Designing a minibinder against a GST C-terminal domain-containing protein from Oscillatoriales

A site that mixes hydrophobic and polar groups poses two problems at once: a binder has to cover the greasy side chains while leaving the polar atoms with partners, either its own or water. The target, a GST C-terminal domain-containing protein from Oscillatoriales, offered such a site across a loop and its flanking helices.

Target sequence: MISFYQRLQKIKEKPGLYIGYPSVSDLFIFLCGYRRACQDMGLTLSDEELQFHEFQPWLQKRFRLSTSASWAKIILLYSSDENHAFQMFFELLEEFLKSRSQIDKIGEKLEEKQIVQTSFS

Starting binder, 69 residues: SKRAIYEAEYDVLKVEEDRLWEMLYGPKSKLSKKEFREVKAELLAVLLRLYELKYLIKEEEEKEEAAAQ

This is the structural model for those sequences.
């Protein structure tokens, strides 16, 4: 079974197959349609989909923007066109995923530190 | 109060945000290439200020909550 991020990598590699051409707006619409179809079939959200839900607030914080607009429109503001924004999305997604890994590592260190401090006191 | 002033500015800017999004990507958009870049820059400035205002409002709320205790 293909995971959510594996599906995104397939779209990155062959956007013509899934969305016609590399457009961030079309990618957003495709993912909205995908989510709606899963919901209508009664499928629960995967852990990756739940994590990806945090991309929007992460992106707003990263650019220090407050908006009701989607991440696709935010990325378009920083891009020359739909194709450039499509490429930027995958660059930002990688940065987002690294930031989630870094937060998990910091949380693990804090828990490890707390255990050690309790042992010595 | 400072909070009321910030909230009033926030409300005005939310209306401006909606107008600017419509100018850029609404079905009636008729911007030249130069105008499109200018409106994008204006919208970015609005979004940056909205972020700042959310922080300022939260900060004032925390002050008011602390003073109420």
């Amino acid at each position: 079974m293909i995971s959510f991020y594996q599906r995104l990598q397939k779209i990155k590699e062959k956007p013509g197959l899934y969305i016609g051409y590399p457009s961030v707006s079309d990618l957003f619409i495709f993912l909205c349609g995908y989510r709606r179809a899963c919901q209508d079939m009664g499928l629960t959200l995967s852990d990756e989909e739940l994590q990806f839900h945090e991309f929007q607030p992460w992106l707003q914080k990263r650019f220090r923007l407050s908006t009701s607009a989607s991440w696709a429109k935010i990325i378009l503001l920083y891009s020359s066109d739909e194709n450039h924004a499509f490429q930027m999305f995958f660059e930002l997604l990688e940065e987002f995923l690294k930031s989630r890994s870094q937060i998990d590592k910091i949380g693990e260190k804090l828990e490890e530190k707390q255990i050690v401090q309790t042992s010595f006191s | 109060s400072k909070r009321a002033i910030y909230e009033a500015e926030y409300d005005v800017l939310k209306v401006e945000e909606d107008r600017l999004w419509e100018m850029l990507y609404g079905p009636k958009s008729k911007l030249s290439k130069k105008e499109f870049r200018e409106v994008k820059a204006e919208l970015l400035a609005v979004l940056l200020r909205l972020y700042e205002l959310k922080y300022l409002i939260k900060e004032e709320e925390e002050k008011e909550e602390a003073a109420a205790q």

All structures and outcomes here were computed, with each change judged from a predicted interface and none measured.

The starting design, which served as the first lead, met the site with two helices. From helix 1, E17 hydrogen-bonded to target T67, and W21 lay against target A69, K73 and L77. Helix 2 laid K40, L43, L44, L47, L48 and Y51 along target residues R64 to T67 and L76 to S79.

1. After W21→I/L50→H, the predicted affinity was far lower. Binder W21 had covered target A69, K73 and L77, whereas L50 had only grazed target S66. The candidate could not be placed reliably. Loss of the broad indole ring was the likelier cause, though the two replacements were not separated here.

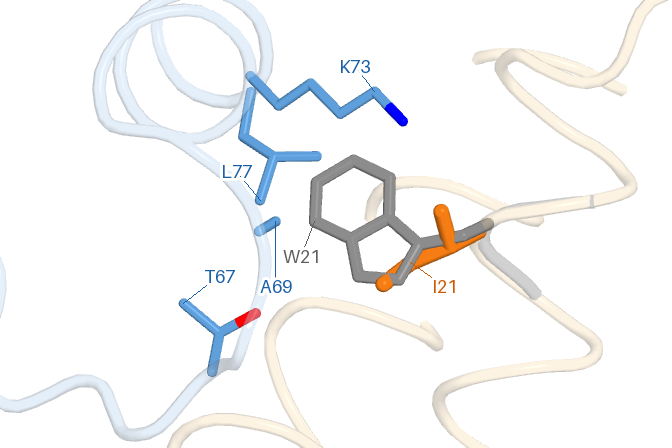
W21→I is overlaid on the earlier pose, with the old side chain gray, the new one orange and target T67, A69, K73 and L77 blue. Dashes in these pictures mark polar contacts in a single prediction; the discussion ignores those that don't recur across predictions.

2. With W21→E, modelled binding worsened greatly, and again no dependable pose emerged. Changing this position alone was thus enough to do the damage. A short, charged glutamate was probably a poor cover for target A69, L77 and the hydrocarbon stem of K73.

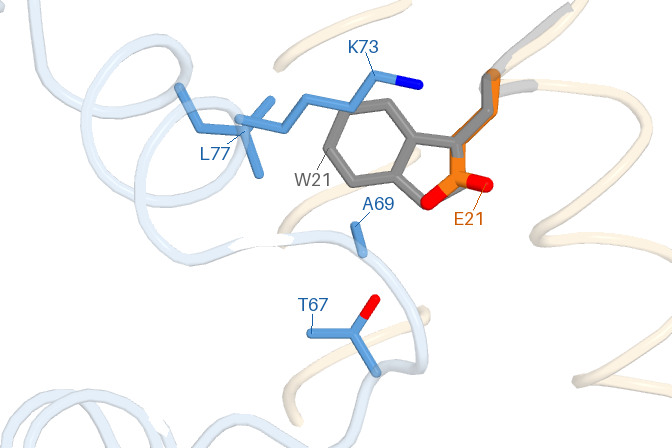
W21→E is overlaid on the earlier pose beside target T67, A69, K73 and L77.

3. In silico, E17→K/K54→I lowered affinity sharply. Binder E17 had hydrogen-bonded to target T67, while K54 on helix 2 had just brushed target S66. The new binding mode was uncertain. Swapping an acceptor for a positively charged donor at position 17 was a plausible cause, but neither replacement was tested alone.

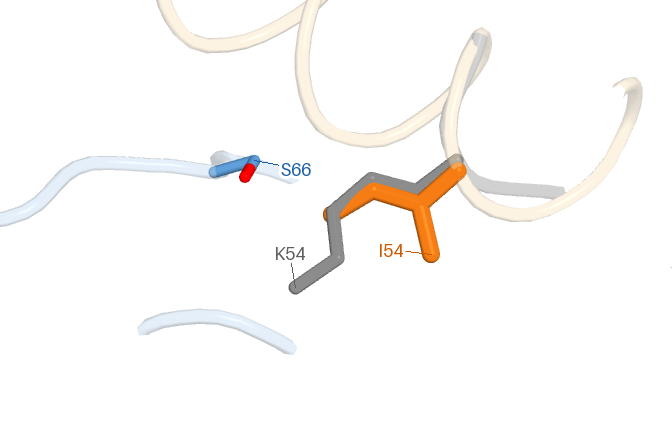
K54→I is overlaid on the earlier pose near target S66.

4. After L50→Q/Y55→Q, the predicted affinity was higher. On helix 2, Q50 lightly touched target S66 and T67, where leucine had reached only S66, and position 55 had no lasting contact before or after. Glutamine may have suited this polar edge, but the contacts did not show which replacement helped. Both were carried forward in the current lead.

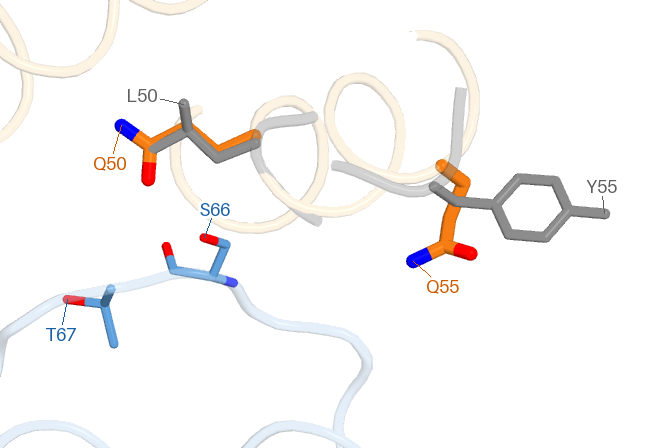
L50→Q/Y55→Q is shown with target S66 and T67.

5. With L47→F, computed binding worsened greatly. Binder L47 had rested on target L65 and T67 while its backbone hydrogen-bonded to that of target S66. The candidate had no convincing pose, perhaps because a phenyl ring could not fit where the two main chains came so close.

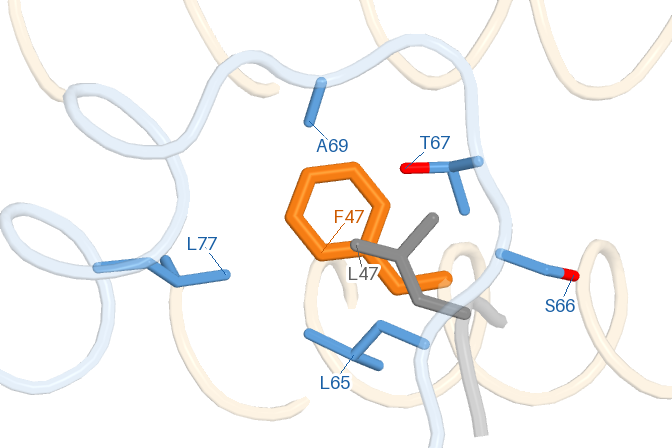
L47→F is shown among target L65, S66, T67, A69 and L77.

6. In silico, L43→W cut affinity steeply. Binder L43 had made a leucine-to-leucine contact with target L77, and with tryptophan the complex could no longer be modelled with confidence. Both side chains are hydrophobic, so excess bulk was the likely problem.

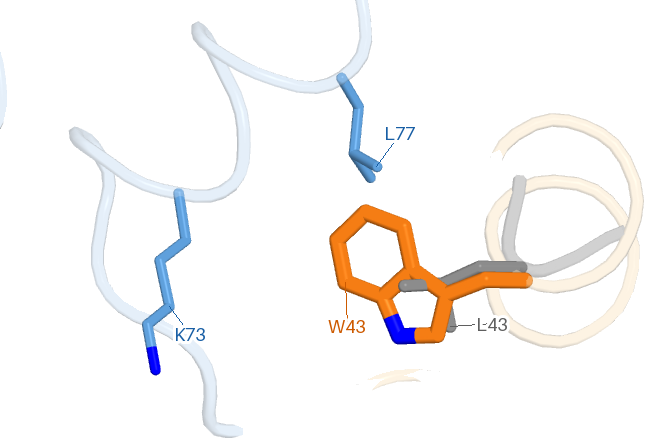
L43→W is overlaid on the earlier pose next to target K73 and L77.

7. After Y25→H, the expected affinity was lower. Y25 on helix 1 had leaned on target L76, and histidine kept no steady contact. The smaller, more polar ring presumably covered that leucine less well.

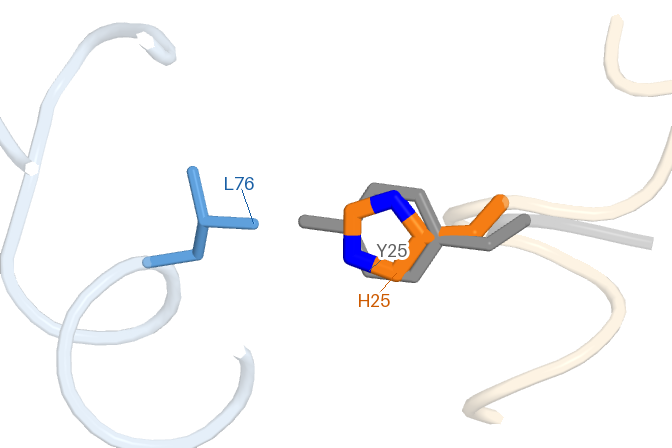
Y25→H is shown beside target L76.

8. With L44→F, modelled binding worsened. Leucine had touched target L65 and Y78, whereas phenylalanine met L77 and Y78. Binder Y10 gained a hydrogen bond to the backbone of target S66, and binder K14 one to target S68. However, the bonds from binder K40 and L47 to the backbones of target L76 and S66 disappeared, as did the packing of binder E17 on target T67. The larger ring seemed to have reseated the binder unfavorably.

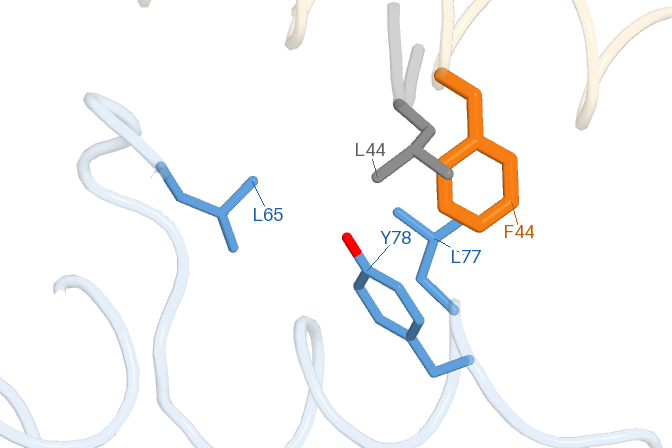
L44→F is shown with target L65, L77 and Y78.

9. In silico, L24→F lowered affinity greatly. L24 on helix 1 had scarcely reached target L77, while phenylalanine pressed against both L76 and L77. Its binder neighbor Y25 also gained contacts with target S25 and K73, including a hydrogen bond to the serine. Yet binder E17, K40 and L47 lost the same interactions as in candidate 8, suggesting that the extra packing came at the expense of a more valuable fit.

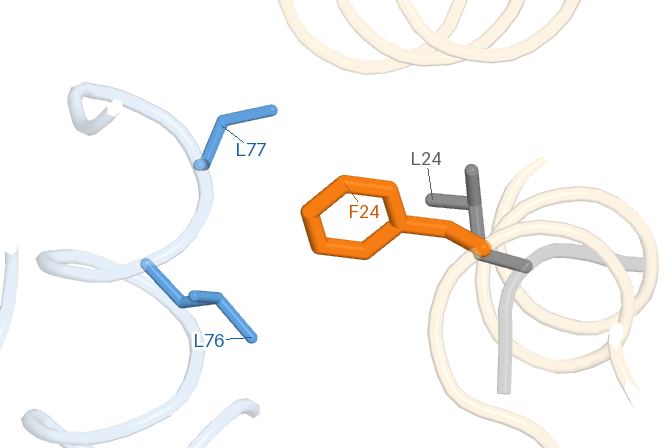
L24→F is shown against target L76 and L77.

10. After W21→F/L48→E, the predicted affinity was lower. Binder F21 still covered target A69 and K73 but missed L77, and E48 gave up the leucine's contact with target L65. Binder K40 also lost its bond to the backbone of target L76. Either replacement, or both, could have been responsible.

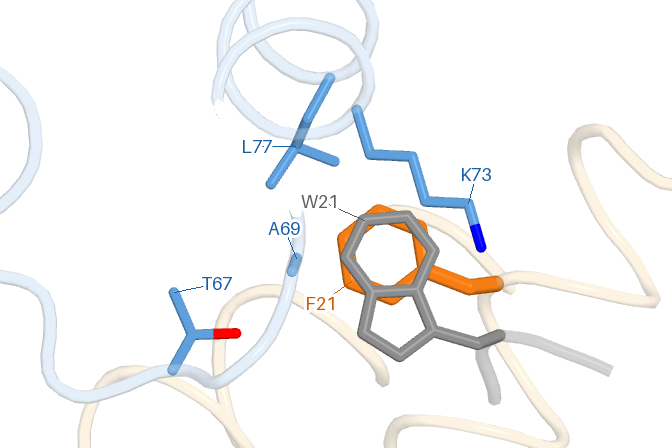
W21→F is shown with target T67, A69, K73 and L77.

11. With L47→Y, computed binding worsened drastically. The leucine's close fit against target L65, S66 and T67 gave way to an uncertain pose. Together with candidate 5, this suggested too little room for an aromatic ring, with or without a hydroxyl.

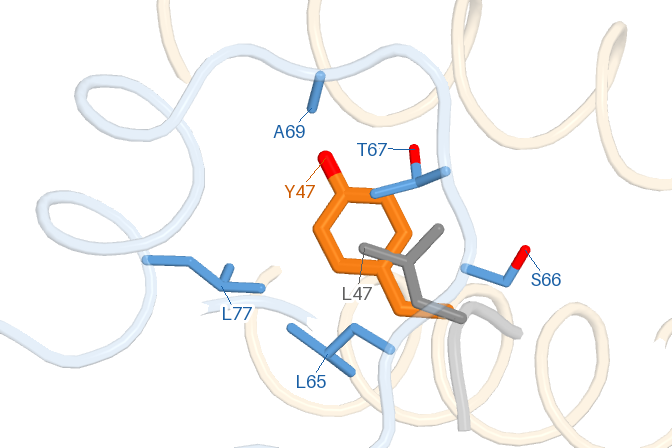
L47→Y is shown among target L65, S66, T67, A69 and L77.

12. In silico, F36→V raised affinity. Neither side chain at this helix 2 position made sustained contact with the target, so the contacts did not explain the gain. V36 joined Q50 and Q55 in the current lead.

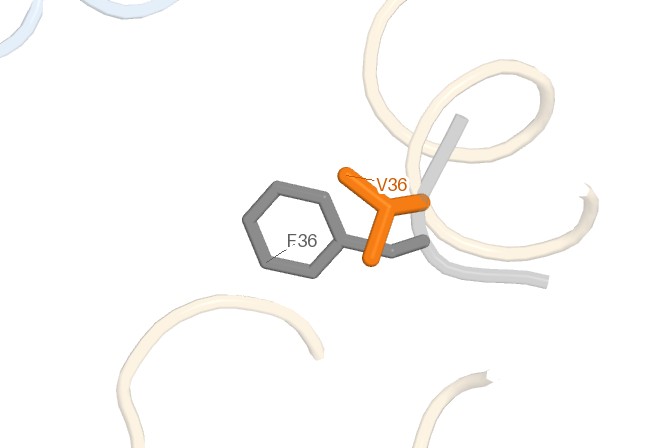
F36→V is shown with no target residue near enough to draw.

13. After E22→D, the expected affinity was about the same. This helix 1 position had no steady target partner in either form, and the shorter side chain kept its negative charge. The replacement was not retained.

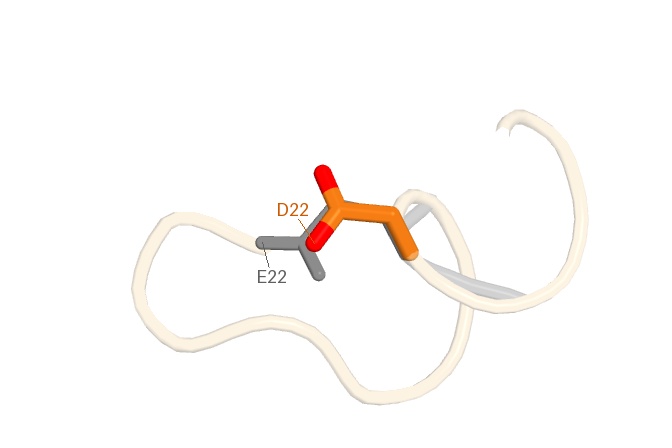
E22→D is shown with no target residue within drawing range.

14. With L47→A, modelled binding roughly held. Alanine lost the contact with target T67 but kept both the packing on L65 and the backbone bond to S66. Binder E17 gained a bond to the backbone of target S68, and binder Y25 reached target K73. Set beside the aromatic replacements, this implied that close backbone approach mattered more than side-chain bulk. The current lead kept L47.

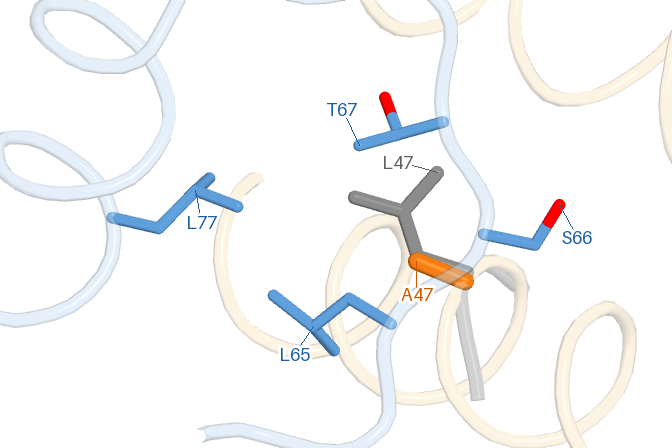
L47→A is shown with target L65, S66, T67 and L77.

15. In silico, L48→K raised affinity. Binder L48 had lain against target R64 and L65. Lysine kept the L65 contact and added a hydrogen bond to the backbone of target F63. Its hydrocarbon stem could stand in for leucine while its amine reached a carbonyl at the end of a target helix, which probably explained the gain. K48 entered the current lead.

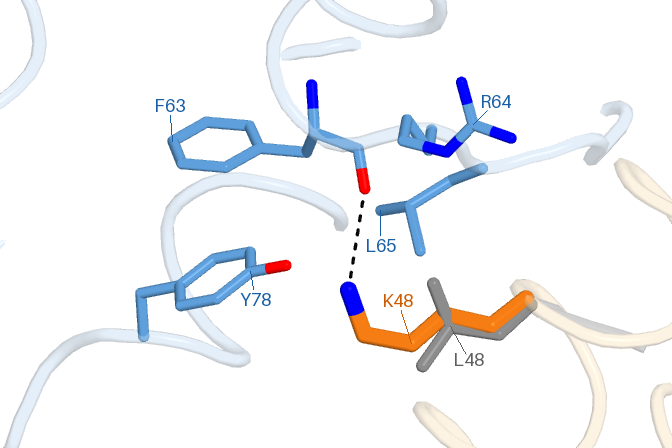
L48→K is shown with target F63, R64, L65 and Y78.

16. After K40→V, the predicted affinity was far lower. Binder K40 had hydrogen-bonded to the backbones of target L76 and S79 while lying across L77. Valine, short and lacking a side-chain donor, held none of these contacts, and the binder shifted position. The lysine had apparently anchored this end of the interface.

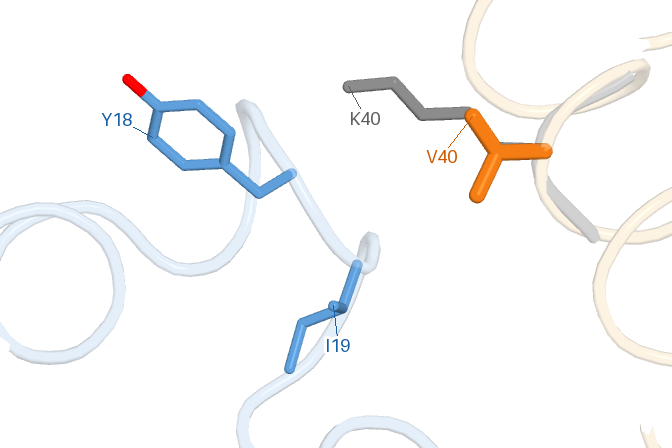
K40→V is shown with the old binder overlaid on the new pose, near target Y18 and I19.

17. With E17→Q, computed binding worsened greatly. Glutamine still hydrogen-bonded to target T67, so the contacts did not account for the loss. The negative charge may have mattered, perhaps by strengthening that bond, a reading also consistent with candidate 3.

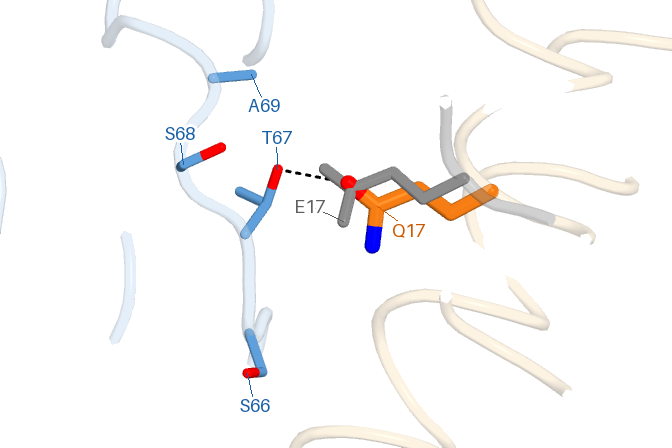
E17→Q is shown beside target S66, T67, S68 and A69.

18. In silico, W21→S lowered affinity. Serine maintained none of the tryptophan's contacts with target A69, K73 and L77. The penalty was milder than with glutamate, though against a different lead, and both results pointed to a need for broad nonpolar cover.

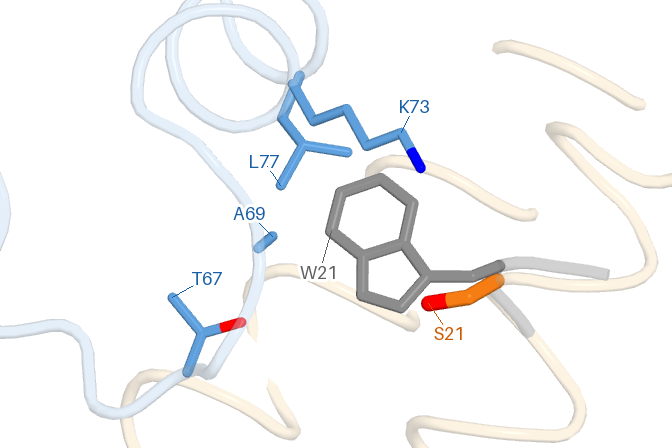
W21→S is shown with target T67, A69, K73 and L77.

19. After K54→Q, the predicted affinity was about the same. Glutamine formed a hydrogen bond to target S66, which lysine had only skimmed. A bond at the rim may have done little more than replace one to water. The current lead kept K54.

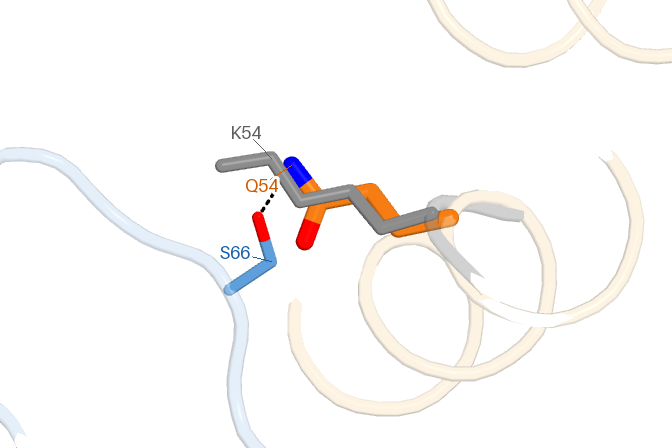
K54→Q is shown next to target S66.

The best design overall was candidate 15, carrying F36→V/L48→K/L50→Q/Y55→Q. Its interface was modelled with confidence, and its predicted binding was far better than that of the starting design.

Final binder: SKRAIYEAEYDVLKVEEDRLWEMLYGPKSKLSKKEVREVKAELLAVLKRQYELKQLIKEEEEKEEAAAQ

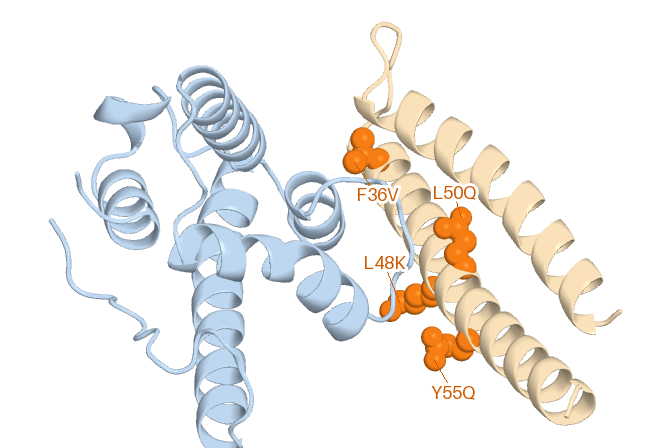
The final complex is shown with the target pale blue, the binder pale orange and the side chains that differ from the start as orange spheres.

The predictions favored a hydrophobic center of well-matched size: binder W21 across target A69, K73 and L77, leucines at 43 and 44 against target L65, L77 and Y78, and leucine or alanine at 47, where the backbone bonded to target S66. Tyrosine was preferred to histidine at binder position 25, and Y51 lay on target R64 and L65 but was never varied. Around this center, they favored glutamate at 17 for target T67, and lysines at 40 and 48 to reach target backbone carbonyls. Valine at 36 and the glutamine pair at 50 and 55 helped for unclear reasons. The predictions argued against aromatic residues at binder positions 24, 43, 44 and 47, a small or acidic residue at 21, loss of the charge at 17, and a short nonpolar side chain at 40.